A valine sits on a strand of the target, a DUF4276 family protein from Quadrisphaera, offering a partner both a greasy side chain and a polar backbone. Charged residues on nearby helices and loops surround it. The binder is a nanobody, numbered sequentially along its chain rather than by an antibody convention. All structures here are computed, and each outcome reflects a predicted interface, not a measured affinity.

Target: MPDPQDLVGVLVEGETDLPAVDSLLASCGLARDAARTIVALGKGQLDSRIASVNRNARRQRWFVLRDLDRDGGRCALVLRRSLLAPERQEPDLVLRIAVTSLESWLLADSEAFAEHFKVPLSKVPGRPDDLDDAKVALVNACRSSQSRAVRAGMVPPAQTRRRVGPEYVALIGDYCREAWRPTVAATGSPSLERALRDIRRRFGGDS

Starting nanobody: QVQLQESGGGLVQPGGSLRLSCAASGTIINLYQWGWYRQAPGKERELVASILSDGEAMYAESVEGRFTISRDNVKNTLYLQMNSLKPEDTAMYYCRDVLGTSWGQGTQVTVSS

Co-folded model of the target and the binder:
């Protein structure tokens, strides 16, 4: 059970982000505070809540994860600055941008991804930070899986408008909990490396 | 053990209204973020409205201005008032603690001319 002093409030774009955030925080000795978890309905709702979360960070620690996607002129620094303006960032707020989205972070541990999803390593994108749509790329890698369960769960049925398979949330969650290594992924993802560094600096004290 | 019972669905014409209810037991709705999800045939299940523990509401763009989430803390019941219904709102609707892991039976909403 986590010590109450290790709890972090979380604001994310969607519930599929939560297992990754849990793994990320756990790698830093922290835990997500279930009572202070806000799942926004997309980036517009997330963006509009940043000011109030920043003000609450005077009292409690907050981690906010926002995908870059195509925003901020595709520049994480520009996006992050625009999301905080005109507020002065409180010391207990960590606001980080996943480049190009959270799925890029998940793909950056290419060996864990390939092994967990039974995908040939050659089919895992080598430069996930360059992907236009990391979610599509992740699903496409899973089309090559040797596992029928992975293909059926991760890949959308033919002739539907779904972007992901029916078990995507559950299977990504399993990956995040069982195999994904944030510290390894960070070696291939500067935005993840910066996120880990910021969490440790603001929530872990100087060590 | 959390138990959920969704109700209030039905067949309506475009422009009509429905009010969905979700009775919960084994949990307290106002302590957590709760939401209404919907799943149309061939589409992903999506969160369309939610209410935070402090009572603030959030809505997907596709329903903002038309849907209103609310709760009755005495009855431990979550509501979704759906106005100006469109055919694209046709779906099975579910309530859930956003952090929960189980789904109820849902309630069908069908909007057809």

In the starting model, the binder's Q33 meets that valine, V39, while binder L52, M58 and V98 lie against the target's stretch from I38 to L41. Binder R96 and E56 form salt bridges with target E15 and R49, respectively. Each variant is built on the current lead and compared with it. Swaps always name binder residues.

Q33->N in CDR1 with R96->W in CDR3 is predicted to be severely damaging. Q33 hydrogen-bonds to the backbone of target V39 and rests against that residue, and R96 pairs with target E15. Asparagine has a shorter reach and tryptophan has no charge, so either could explain why the variant cannot be placed reliably on the target.

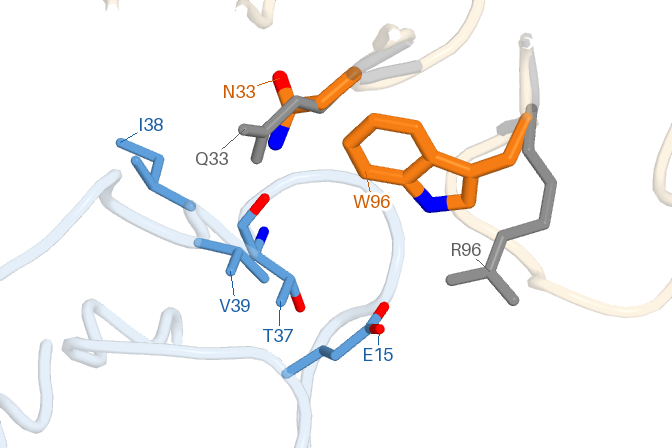
Q33->N and R96->W laid onto the earlier pose near target E15 and V39, with old side chains gray, new ones orange and target residues blue. Dashes in these pictures mark polar contacts in a single prediction; the text follows the consensus of the predictions, so the two can differ.

Q33->M alone is expected to reduce affinity sharply. Again, no trustworthy complex emerges. Methionine is roughly glutamine's size but lacks its amide, which suggests that nonpolar contact cannot replace the hydrogen bond to the target's V39 backbone.

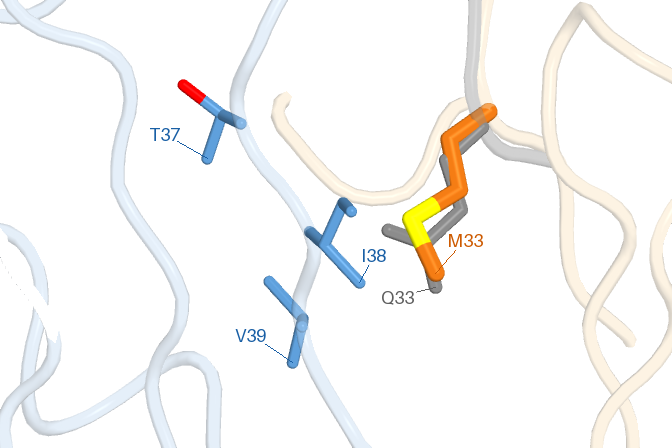
Q33->M laid onto the earlier pose beside target T37, I38 and V39.

In CDR2, S53->R is predicted to be advantageous and becomes the current lead. The serine has no stable contact with the target, whereas the longer arginine just reaches A35 in a target loop. So faint a touch does not fully explain the gain.

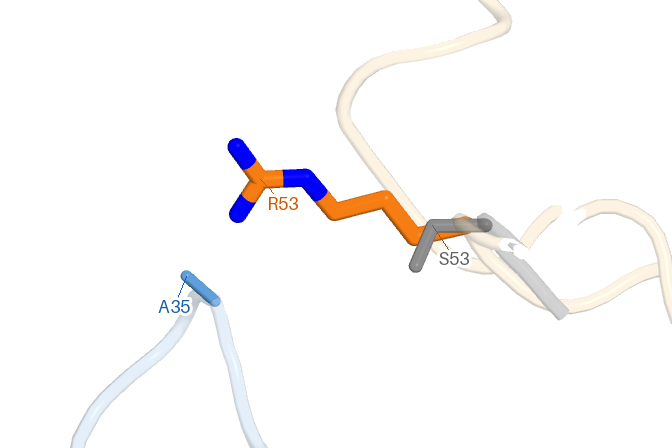
S53->R beside target A35.

Pairing L52->D with E56->A, both in CDR2, is expected to reduce affinity. D52 stays against target I38 and takes over the salt bridge to target R49, which A56 now meets only through nonpolar contact. Small gains appear elsewhere, but framework Y37 loses its hydrogen bond and packing with target E15. A carboxylate is a poor neighbor for isoleucine, so the relocated bridge may carry a cost.

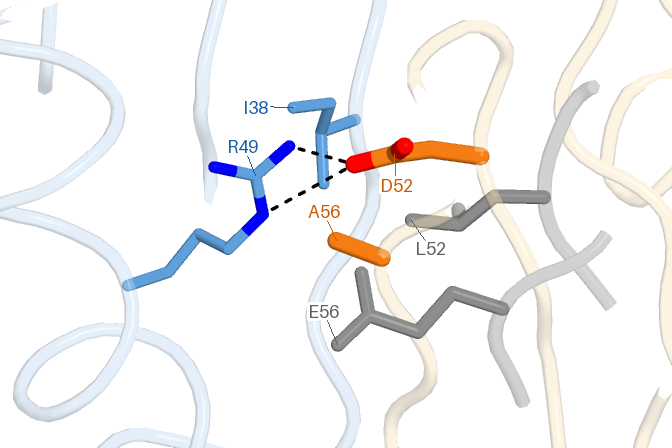
L52->D and E56->A with target I38 and R49.

The CDR3 swap L99->E is predicted to be tolerated, without displacing the lead. Leucine lies against target A34 and T37; glutamate instead touches target L18 and forms a salt bridge with R32, while binder Y37 loses its packing against E15. The gains and losses appear to cancel.

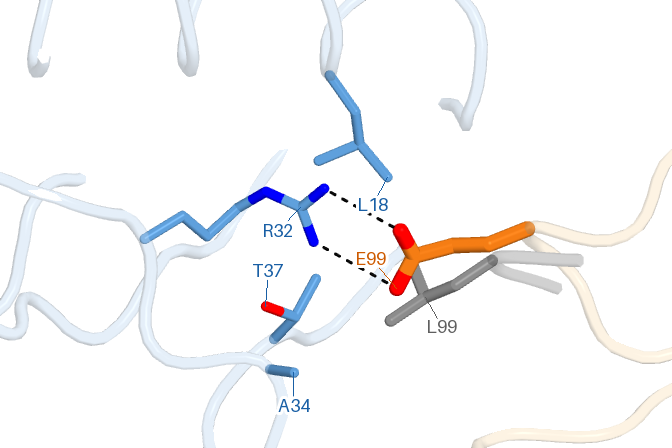
L99->E among target L18, R32, A34 and T37.

Y59->L in CDR2 leaves the expected affinity about the same, and the lead stands. The tyrosine only grazes target L41 and Q45, and the leucine hydrogen-bonds to Q45 through its own backbone. Such a bond needs no particular side chain, which may explain the indifference.

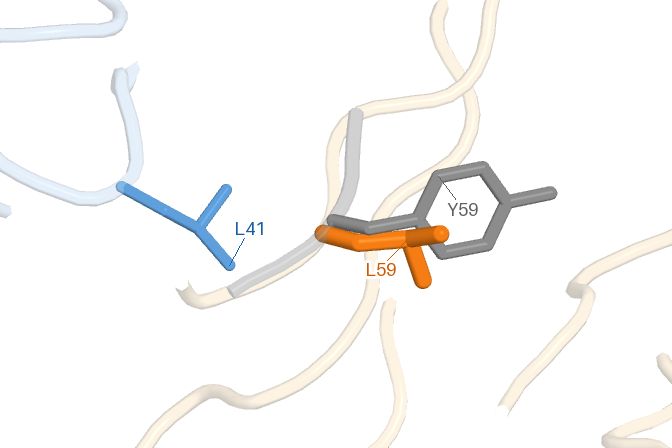
Y59->L near target L41.

Together, L52->M and A57->T in CDR2 are predicted to be damaging. Methionine keeps leucine's contact with target I38, and T57 makes a backbone hydrogen bond to target R49, which alanine only brushes. These contacts do not account for the loss.

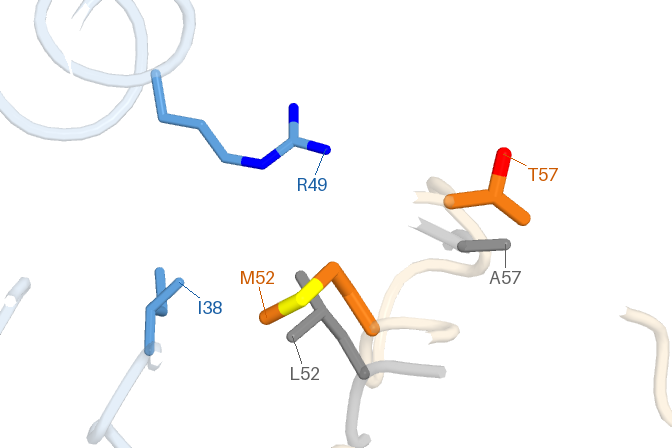
L52->M and A57->T with target I38 and R49.

L31->Q in CDR1 with E56->D in CDR2 is expected to enhance affinity, and both swaps carry forward. Position 31 makes no lasting target contact with either side chain. Aspartate preserves the salt bridge to target R49, although binder Y37 loses its packing against E15. A shorter, less flexible acid may suit the bridge, but the credit cannot be divided between the swaps.

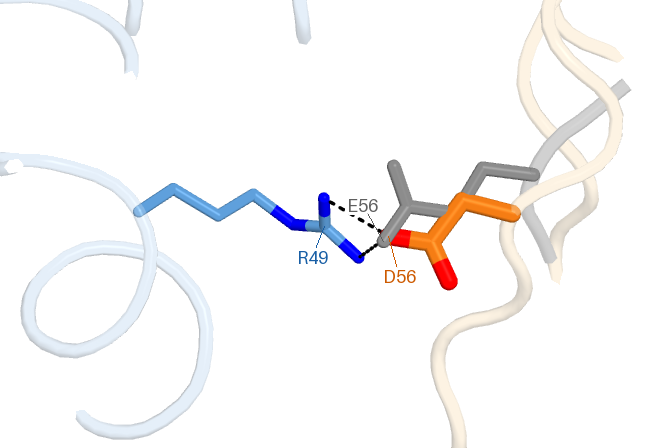
E56->D beside target R49.

Q33->K combined with R53->P is predicted to be highly damaging. In the current lead, R53 hydrogen-bonds to the backbone of target A35, as Q33 does to that of V39. Lysine replaces a neutral amide with a charge, and proline cannot donate a hydrogen bond. The variant finds no dependable binding position.

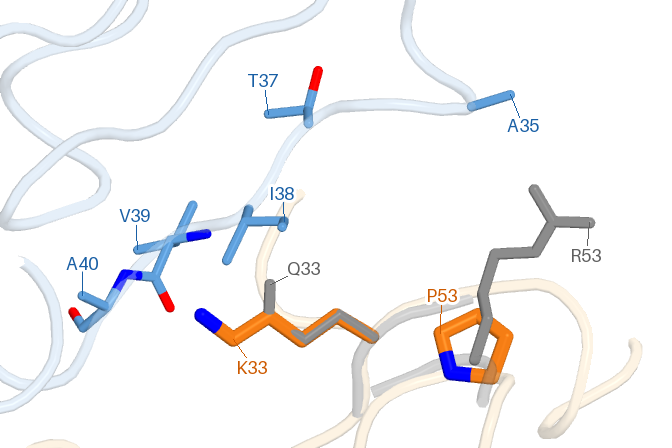
Q33->K and R53->P laid onto the earlier pose near target A35 and V39.

A steep fall in affinity is expected for Q33->R with R53->M. The same backbone bonds are at stake, and the placement is again uncertain. Arginine can donate hydrogen bonds but may be too long and charged for the space beside target V39, while methionine offers A35 no polar group. Since the earlier loss of Q33 alone abolishes a reliable fit, this says little about position 53.

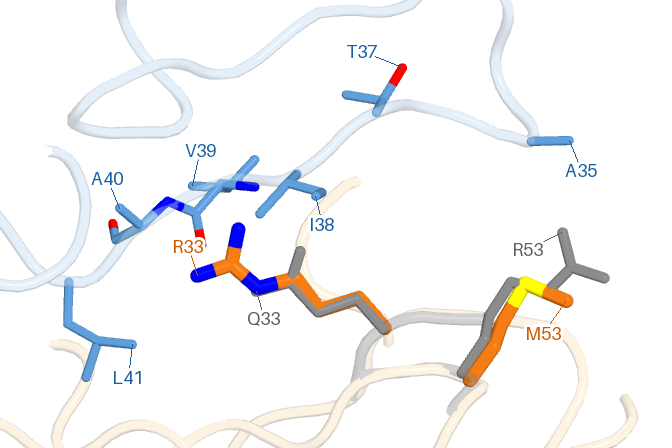
Q33->R and R53->M laid onto the earlier pose along target A35 and T37 through L41.

The CDR2 swaps A57->L and Y59->H are predicted to be tolerated, leaving the lead unchanged. Leucine, like alanine, only skims target R49. Histidine lightly touches target L41 and Q45, without the backbone bond to Q45 that Y59 makes in this lead. Both side chains seem peripheral.

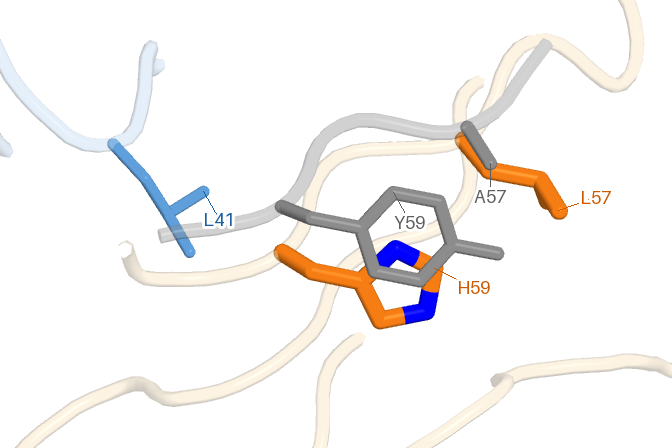
A57->L and Y59->H near target L41.

R53->H with R96->Y is expected to reduce affinity greatly. The swaps remove the arginines that bond to the target's A35 backbone and E15, and no credible complex remains. Because the starting design docks with serine at 53, the lost charge at 96 is the likelier cause, though it is not isolated.

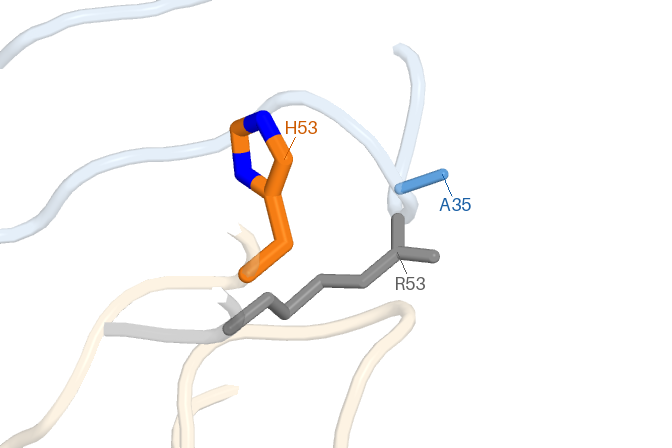
R53->H laid onto the earlier pose beside target A35.

N30->G in CDR1 with L99->R in CDR3 is predicted to be strongly advantageous, and this variant becomes the current lead. Position 30 has no steady target contact before or after. Where L99 touches only target T37, arginine lies along L18, R32, A34 and T37, hydrogen-bonds to T37 and forms a salt bridge with D22. These gains plausibly outweigh the like charge of nearby target R32. Binder Y32 also settles against A34 and A35, and Y37 regains its packing with E15. The glycine may contribute by letting CDR1 adjust.

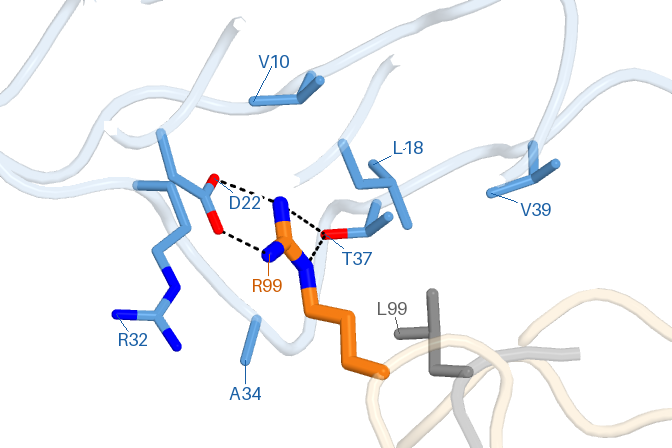
L99->R among target L18, D22, R32, A34 and T37.

Reduced affinity is expected from D56->Y in CDR2 with R99->S in CDR3. Tyrosine gives up the salt bridge and scarcely meets target R49; binder D54 picks up that bridge, while M58 loses contact with R49. Serine hydrogen-bonds to target R32 but is too short to keep arginine's broad contact or its pairing with D22.

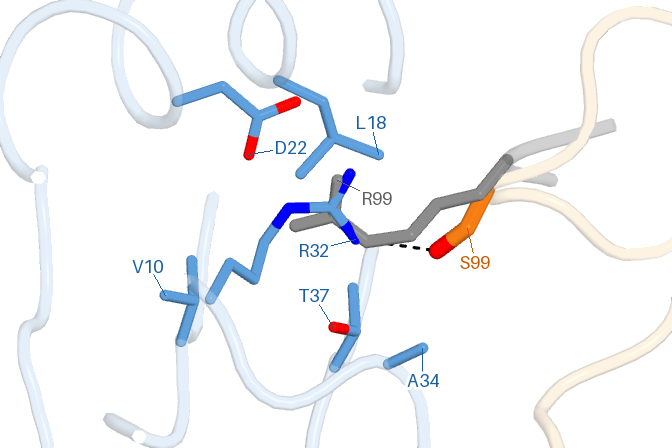
R99->S near target L18, D22, R32 and T37.

On its own, the CDR1 swap Y32->Q is predicted to be severely damaging. The tyrosine ring covers target A34 and A35, whereas glutamine makes only glancing contact with A34. New framework contacts with target R162 and V164 do not compensate. These small alanines appear to favor a broad, flat partner.

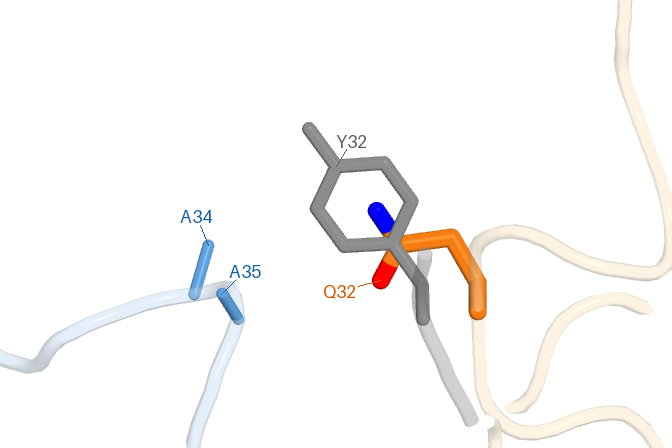
Y32->Q beside target A34 and A35.

D56->Y by itself is expected to reduce affinity sharply. The neutral ring merely brushes target Q45 and R49. Binder D54 again bridges to R49 and M58 again loses that contact, so a neighboring acid seems an inadequate substitute. The contacts do not explain why the loss is milder when R99->S accompanies this swap.

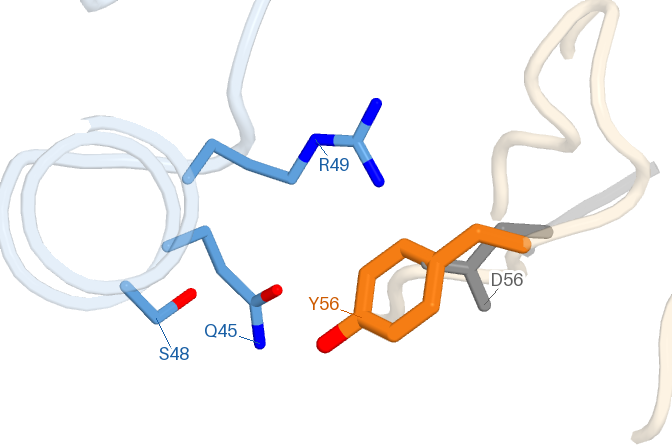
D56->Y near target Q45, S48 and R49.

In CDR3, R99->L with T101->D is predicted to be very damaging. Leucine keeps only the contact with target T37, giving up the hydrogen bond there and the bridge to D22, and binder Y32 comes away from A34 and A35. Position 101 has no stable target contact either way. Losing the arginine is the more evident explanation, although the added acid may matter.

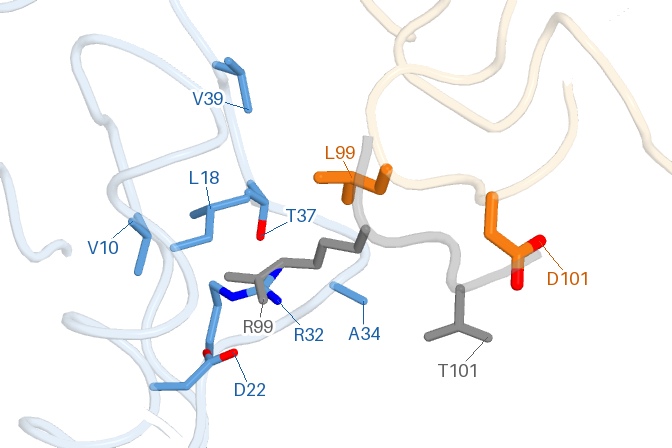
R99->L and T101->D with target L18, D22, R32 and T37.

The best design overall carries N30->G, L31->Q, S53->R, E56->D and L99->R. Its interface is modelled with confidence, and it is expected to bind far better than the starting nanobody.

Final nanobody: QVQLQESGGGLVQPGGSLRLSCAASGTIIGQYQWGWYRQAPGKERELVASILRDGDAMYAESVEGRFTISRDNVKNTLYLQMNSLKPEDTAMYYCRDVRGTSWGQGTQVTVSS

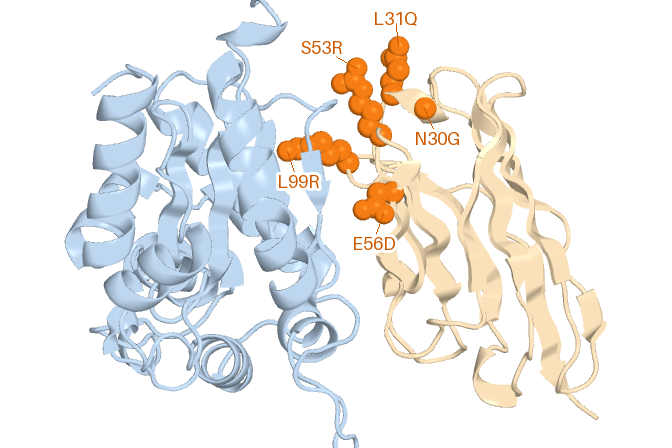
The final complex, with the target pale blue, the binder pale orange and side chains that differ from the start as orange spheres.

The predictions favor a binder with glutamine at 33 to engage the target's V39 backbone, an aromatic ring at 32 over A34 and A35, and a short acid at 56 facing R49. They also favor arginine at 53 near A35 and, on evidence from paired swaps, at 96 facing E15 and at 99 reaching D22. Nonpolar L47, L52, M58 and V98 line the target from I38 to L41, though only L52 is varied, and never alone. Binder positions 57 and 59 allow some freedom. The changes to avoid are replacing Q33, trading Y32 for a slender polar side chain, and putting a neutral ring at 56 or 96 where the target presents a charge.